# Side-chain replacements in a nanobody against FAD synthase

The target was FAD synthase from Candidatus Woesearchaeota, possibly a single domain of it. The site was a stretch of loops and flanking helices that mixed hydrophobic side chains with lysines and glutamates.

Target sequence: MTKVLCTGTFDLLHKGHLNYFEQAKKLGNHLIVVVARDKTIEKERGILPIYNEKERLKKIAEQKNVDKARLGHEEDKLKVVEEERPDIILLGYDQKINKKELSKKLAQRGLHPKILRAKAYKSEQYKSSLLKKLINKVSLICIC

Starting nanobody: EVQLVESGGGLVQAGGSLRLSCVASGIDFGFYLLAWYRQPPGNERDWVATIVKNITLYADSVKGRFTVSRDNAKNTLYLQMNSLEPEDTATYYCWDNLYDIWGQGTLVTVSS

Co-folded model of the target and the binder:
């Protein structure tokens, strides 16, 4: 069994997220997806997600490529890595996490997963500025 | 396989009403962002309405006249169009954000 760990908010699930999971399943045969808690998102972004953590967890657990879905921890974000002990951590394309720094922090906990970053899915298949406008309108309403 | 099928289009006189439906197969609508777009003859597709969870958004040109809704048990997205005007003439499409797919469209013609 080769365990791969993915993480994210997954508030408005879209094809980019599905592609992220597909990339993970090419790296291993057991995909664990960690869904961020509502408080974590509020602390980082200043707003609550459209879907609460239970709703987001349920939808991720239903995806065909996801073998296990779980919530993260509010205070110690690396504890999930201790608990799940993945062979590979696949970082999202746009996640602001330094691979070298993460590796050092995990090594201090006796953990040595391979750390990779997913390729972007924002290539030319987004044909229209209308999709971008729609996403922006939804985000503004959620902020309010 | 995910498919979207629009229906309910037709010819209607100005001031009339139509209800469009979009039936999905292969997905569960209850979590996804769904939208209606329209393409007037000879023009680009324009956004009409969006529904996500219990939030609805409308283009300024249709506010107060159009209502987007969904029935998750039937996997169906609706667009209720009231007080129709000739400028509402277009092919109407539903769109799913998750798979970035469109239906085939349903033609709405509003005569004066």
């Amino acid at each position: 069994m080769t365990k791969v760990l993915c993480t994210g908010t997954f508030d408005l699930l879209h094809k980019g997220h599905l592609n992220y999971f597909e990339q993970a399943k090419k790296l291993g045969n057991h995909l664990i997806v960690v869904v961020a808690r509502d408080k974590t998102i509020e602390k980082e972004r200043g707003i609550l997600p459209i879907y609460n953590e239970k709703e987001r967890l349920k939808k991720i657990a239903e995806q065909k490529n996801v073998d296990k879905a779980r919530l993260g921890h509010e205070e110690d974000k690396l504890k999930v890595v201790e608990e799940e002990r993945p062979d590979i951590i696949l970082l999202g394309y746009d996640q602001k996490i330094n691979k070298k720094e993460l590796s050092k922090k995990l090594a201090q906990r006796g953990l040595h997963p391979k750390i990779l970053r997913a390729k972007a899915y924002k290539s030319e298949q987004y044909k229209s500025s209308l999709l971008k406008k729609l996403i922006n309108k939804v985000s503004l309403i959620c902020i309010c | 396989e995910v498919q979207l099928v629009e229906s309910g289009g037709g010819l209607v006189q100005a001031g009339g009403s139509l209800r469009l439906s979009c039936v999905a197969s292969g997905i569960d609508f209850g979590f996804y962002l769904l939208a209606w777009y329209r393409q007037p003859p000879g023009n680009e597709r324009d956004w009409v309405a969006t529904i996500v969870k219990n939030i609805t958004l409308y283009a300024d040109s249709v506010k107060g006249r159009f209502t987007v809704s969904r029935d998750n048990a039937k996997n169906t997205l609706y667009l209720q169009m009231n007080s129709l005007e000739p400028e509402d003439t277009a092919t109407y499409y539903c769109w799913d954000n998750l798979y970035d797919i469109w239906g085939q469209g349903t033609l709405v013609t509003v005569s004066s």

Numbering runs sequentially along each chain and follows no antibody scheme. All structures and outcomes came from computation, and none was measured experimentally. Each step was compared with the parent sequence, meaning the best design up to that point.

## Step 1: F31D

Binding was evaluated for F31D, in CDR1, which was predicted to help greatly. The phenylalanine had rested against the target's Y51, E55 and K59, a largely charged setting for an aromatic ring. Aspartate kept the backbone hydrogen bond and packing with Y51 and added a salt bridge to K59. That pairing apparently outweighed the cost of bringing a negative charge near E55. F31D was carried forward.

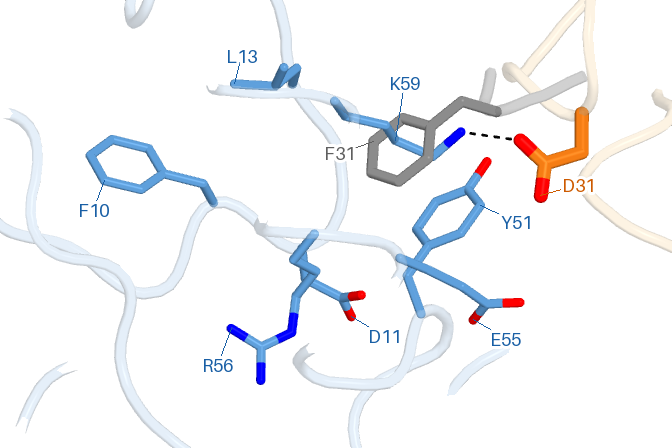
F31D near the target's Y51, E55 and K59, with the old side chain in gray, the new one in orange and target residues in blue. Only one of the repeated predictions is pictured each time, with dashes for its possible hydrogen bonds; the discussion ignores those that don't recur across predictions.

## Step 2: Y32D

Were the binder to take on Y32D, the predicted result would be a loss of binding. This CDR1 tyrosine had leaned on the target's K59 and hydrogen-bonded to its E62. Aspartate instead formed a salt bridge with K59, while the binder's D31 lost its own. The neighbouring acids seemed to compete for one lysine, and Y32 was retained.

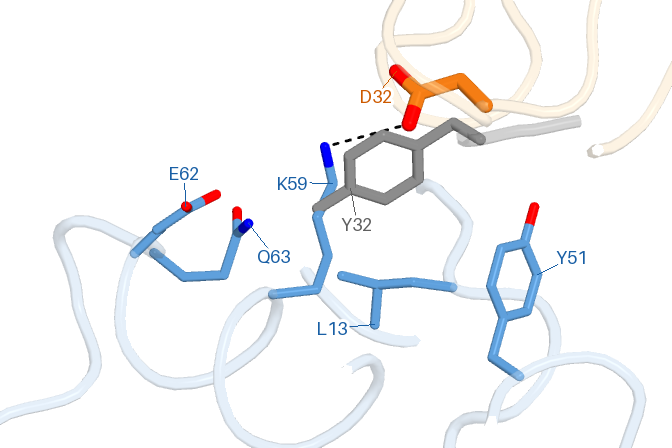
Y32D beside the target's Y51, K59 and E62.

## Step 3: L33I, W95D and N97L

With L33I in CDR1 and W95D and N97L in CDR3, the binder's modelled hold loosened sharply. I33 sat more firmly against the target's L12 and reached its L134. However, D95 exchanged the tryptophan's contact with target L131 for a salt bridge to K127. L97 gave up the asparagine's hydrogen bond to the backbone of target L13, although it met K127 and bonded to K15 through the main chain. The CDR3 losses were plausible causes, but this step could not separate the replacements, and none was kept.

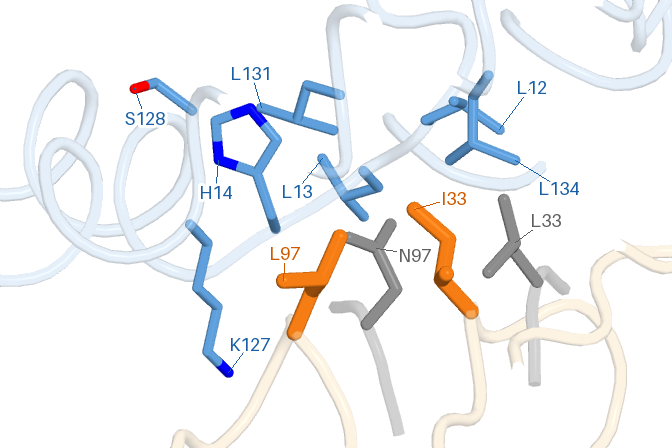
N97L and L33I among the target's L12, L13, K127 and L134.

## Step 4: Y32N, L98F and Y99V

Binding was evaluated for Y32N with the CDR3 replacements L98F and Y99V, which together were predicted to hurt it. The binder's L98 had nestled against the target's L13, H14 and L18, with a main-chain hydrogen bond to K15. Phenylalanine kept only L13 of these and reached Q63, suggesting that the ring fitted differently. V99 lost the tyrosine's contact with target L18, and N32 hydrogen-bonded to target K59 instead of E62. The parent sequence stood.

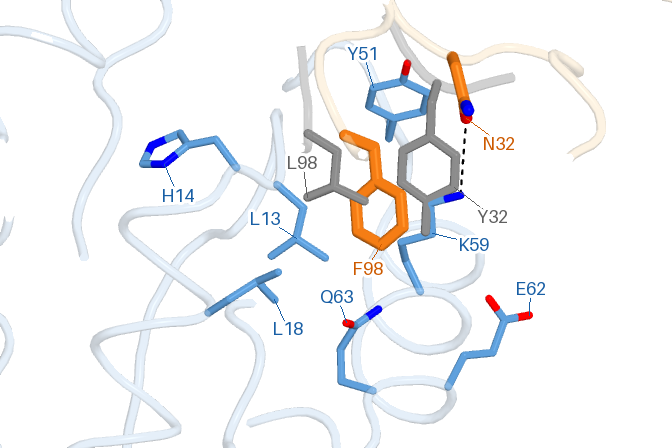
L98F and Y32N with the target's L13, L18, K59 and Q63.

## Step 5: L98A

Were the binder to take on L98A alone, the expected result would be a large loss of binding. Alanine preserved the main-chain hydrogen bond with the target's K15 but lost the packing against L13, H14 and L18. The value of this position therefore appeared to depend on burying a hydrophobic side chain, which a methyl group was too small to do. Leucine stayed.

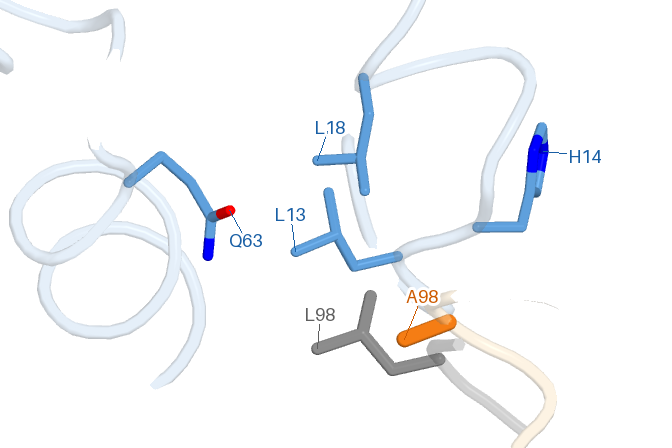
L98A next to the target's L13, H14 and L18.

## Step 6: Y32V, L98D and Y99L

With Y32V, L98D and Y99L, the predicted grip on the target became far weaker. D98 left the leucine's hydrophobic patch to pair with target K59, and the binder's D31 lost its bridge to that lysine. V32 only grazed target Y51, and L99 found no consistent partner. New contacts from the binder's W95 to target K127 and from its D100 to target K15 evidently did not compensate, and the set was discarded.

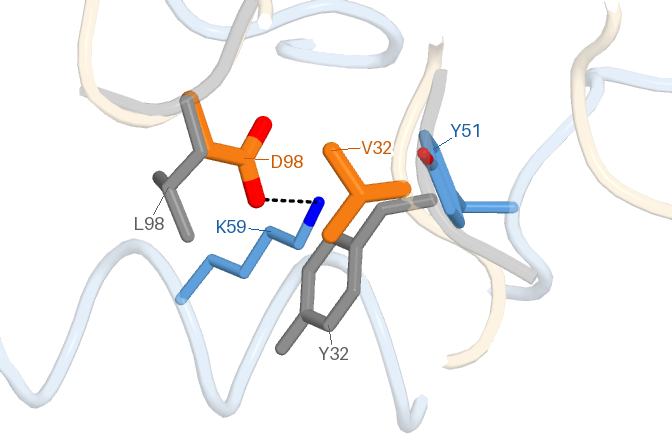
L98D and Y32V near the target's Y51 and K59, with the old binder superimposed on the new pose.

## Step 7: Y32E

Binding was evaluated for Y32E, which neither helped nor hurt appreciably in the prediction. Like aspartate in step 2, glutamate traded the tyrosine's contacts for a salt bridge with target K59, but this time the binder's D31 kept its bridge too. The longer side chain may have let both acids share the lysine. With no clear gain, the parent sequence kept Y32.

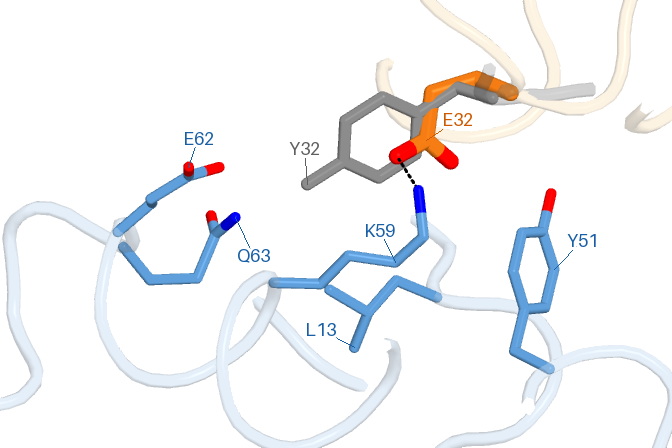
Y32E beside the target's K59, E62 and Q63.

## Step 8: W95E

Were the binder to take on W95E, the computed result would be a severe loss of binding. The tryptophan had lain against the target's L131, a nonpolar partner poorly suited to a carboxylate. This variant could not be placed reliably on the target, so there were no new contacts to interpret. It was not carried forward.

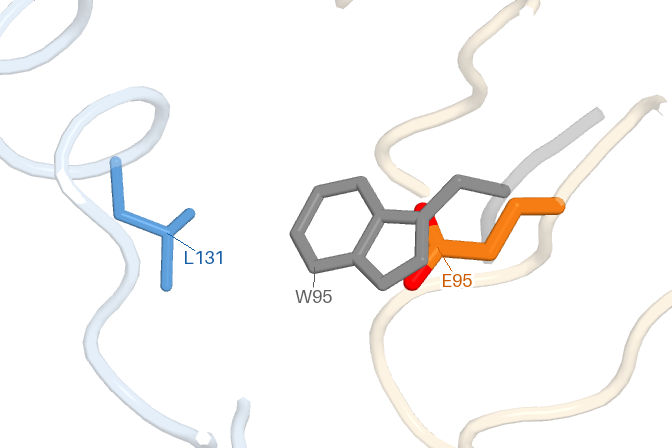
W95E and the target's L131.

## Step 9: V52I, I55H and Y99Q

With V52I and I55H in CDR2 and Y99Q in CDR3, the modelled hold tightened. Valine had contacted the target's Y51, and the slightly larger isoleucine reached L12 and I50 as well. The other replacements reduced contact: H55 lost the isoleucine's packing with target V138, and Q99 merely brushed target K15 and L18, where tyrosine had rested on L18. The added packing at position 52 was the most visible gain, but this step alone could not assign credit. All three entered the parent sequence.

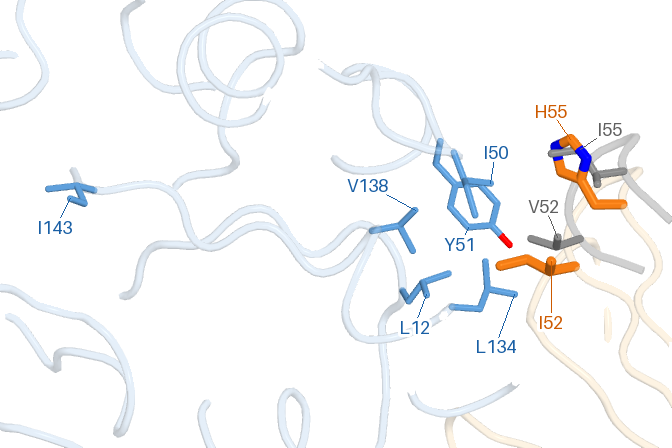
V52I and I55H with the target's L12, I50, Y51 and V138.

## Step 10: Y32Q, L57W and L98Q

Binding was evaluated for Y32Q, L57W and L98Q, which were predicted to hurt it badly. Q32 still lay against target K59, and W57 in CDR2 gained packing with target L130 and L134. Q98, however, retained only target L13 from the leucine's partners. The binder also shifted, and its I52 lost target I50. A polar residue at 98 was a likely contributor, though the bulky tryptophan might also have displaced the binder. None was adopted.

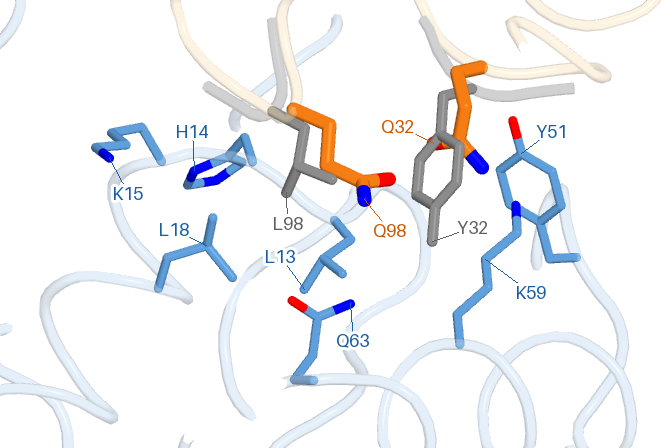
L98Q and Y32Q among the target's L13, H14, L18 and K59.

## Step 11: D31F, L98Q and Q99Y

Were the binder to take on D31F, L98Q and Q99Y, the predicted result would be much weaker binding. Positions 31 and 99 returned to their starting residues, restoring the tyrosine's contact with target L18 but removing the salt bridge to target K59 and the backbone hydrogen bond to Y51. Q98 kept target L13 and the main-chain bond to K15, yet lost H14 and L18. Steps 1 and 5 suggested costs at both 31 and 98. The parent sequence was unchanged.

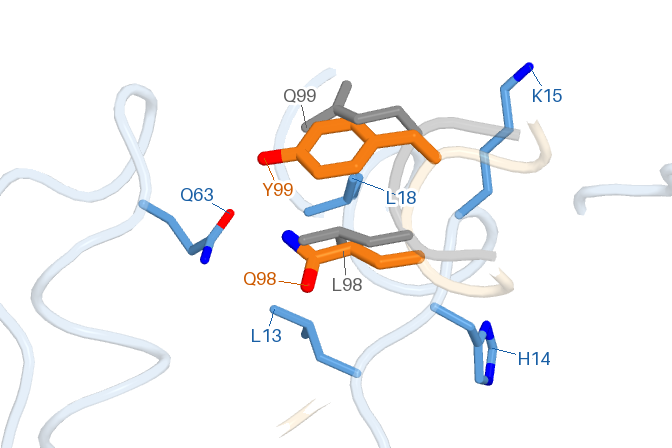
L98Q and Q99Y near the target's L13, H14, K15 and L18.

## Step 12: D31G, L98P and D100L

With D31G, L98P and D100L, the computed hold loosened drastically, and no dependable arrangement of the complex emerged. Only the old contacts offered clues. Glycine removed the charge that had paired with target K59, proline constrained a backbone that had hydrogen-bonded to target K15, and leucine replaced a CDR3 acid lying against that same K15. Any of these could have mattered, and all were dropped.

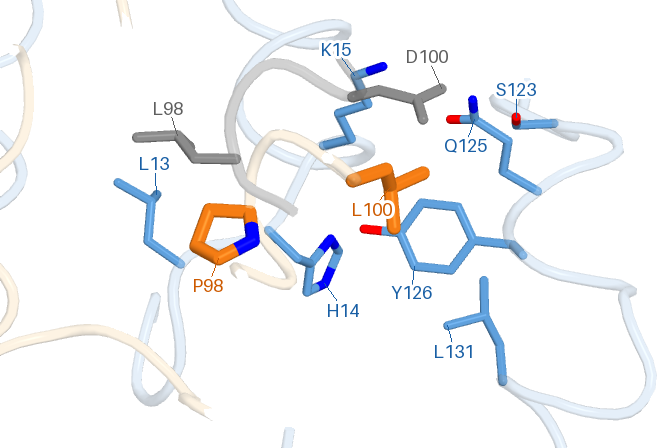
L98P and D100L with the target's L13, H14 and K15.

## Step 13: I52V

Binding was evaluated for the reversion I52V, which made little predicted difference. Valine kept the target's Y51 and lost L12 and I50, so the isoleucine's extra packing seemed dispensable. The gain in step 9 thus probably owed more to I55H, Y99Q or both, although their contacts did not explain why. The parent sequence retained I52.

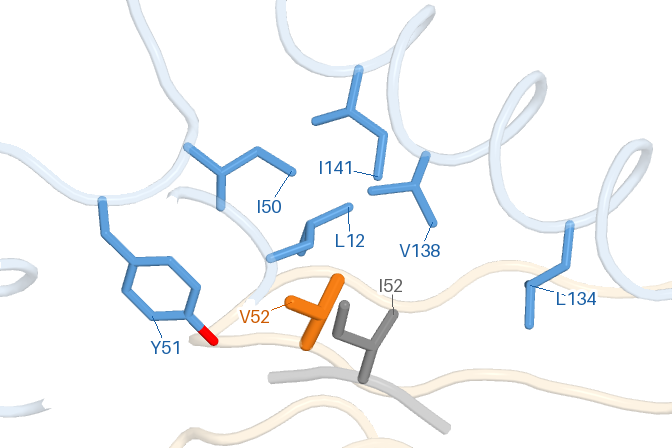
I52V beside the target's L12, I50 and Y51.

## Step 14: W95D

Were the binder to take on W95D by itself, a large loss of binding would be expected. As in step 3, aspartate left target L131 and formed a salt bridge with K127. The main-chain hydrogen bond to target K15 also passed from the binder's L98 to its N97, suggesting a rearranged loop. Taken with W95E, this implied that the large aromatic side chain provided packing or loop support that an acid could not. W95 stayed.

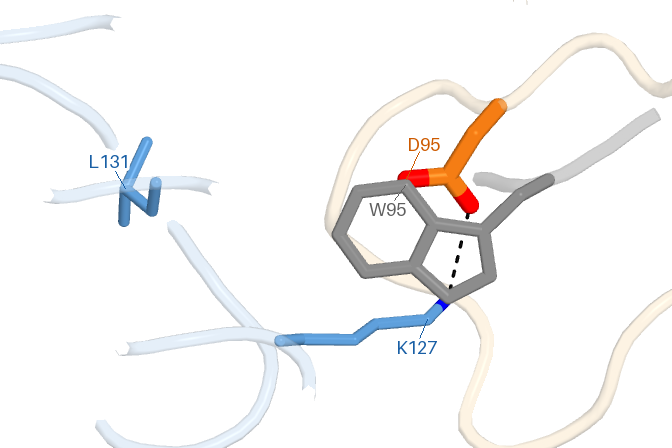
W95D with the target's K127 and L131.

## Step 15: N97S, L98F and D100E

With N97S, L98F and D100E, the predicted hold slackened greatly. The shorter serine lost the hydrogen bond to the backbone of target L13. Phenylalanine touched target L13 and L18 but lost H14 and the main-chain bond to K15, while E100 left K15 for glancing contacts elsewhere. The binder's Q99 gained a backbone hydrogen bond to target K15, apparently too little to offset these losses. No single replacement could be blamed, and none was kept.

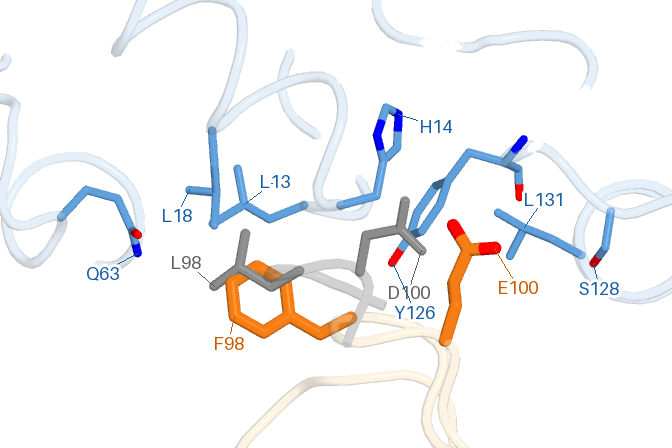
L98F and D100E among the target's L13, H14, L18 and L131.

## The design with F31D, V52I, I55H and Y99Q

The best design was the one from step 9, which was predicted to bind far better than the starting nanobody.

Final nanobody: EVQLVESGGGLVQAGGSLRLSCVASGIDFGDYLLAWYRQPPGNERDWVATIIKNHTLYADSVKGRFTVSRDNAKNTLYLQMNSLEPEDTATYYCWDNLQDIWGQGTLVTVSS

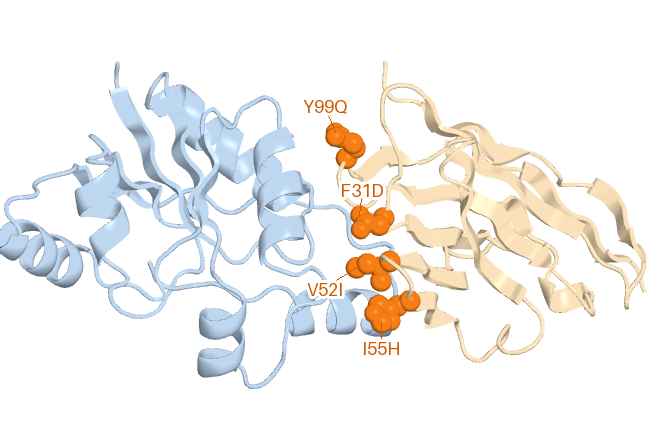
The final complex, with the target in pale blue, the binder in pale orange and the side chains changed by F31D, V52I, I55H and Y99Q as orange spheres.

The predictions favored hydrophobic anchors in CDR3: leucine at binder position 98 against the target's L13, H14 and L18, and tryptophan at 95 against its L131. In CDR1 they favored aspartate over phenylalanine at 31, paired with target K59, and either tyrosine or glutamate at 32. Valine and isoleucine served about equally at 52, against target Y51, while the binder's H55 and Q99 were supported only as part of a combination.

Polar residues completed the modelled interface. The binder's N97 hydrogen-bonded to the backbone of target L13, its K53 engaged the target's I50, Y51 and E55, and its D100 lay against target K15, though none of these was tested alone.

The predictions argued against alanine at 98, an acid at 95, and an aspartate at 32 next to D31. Polar residues, proline and phenylalanine at 98 also fared poorly, although always alongside other replacements. A new salt bridge was favored where it preserved the surrounding interface, and disfavored where it cost a hydrophobic anchor.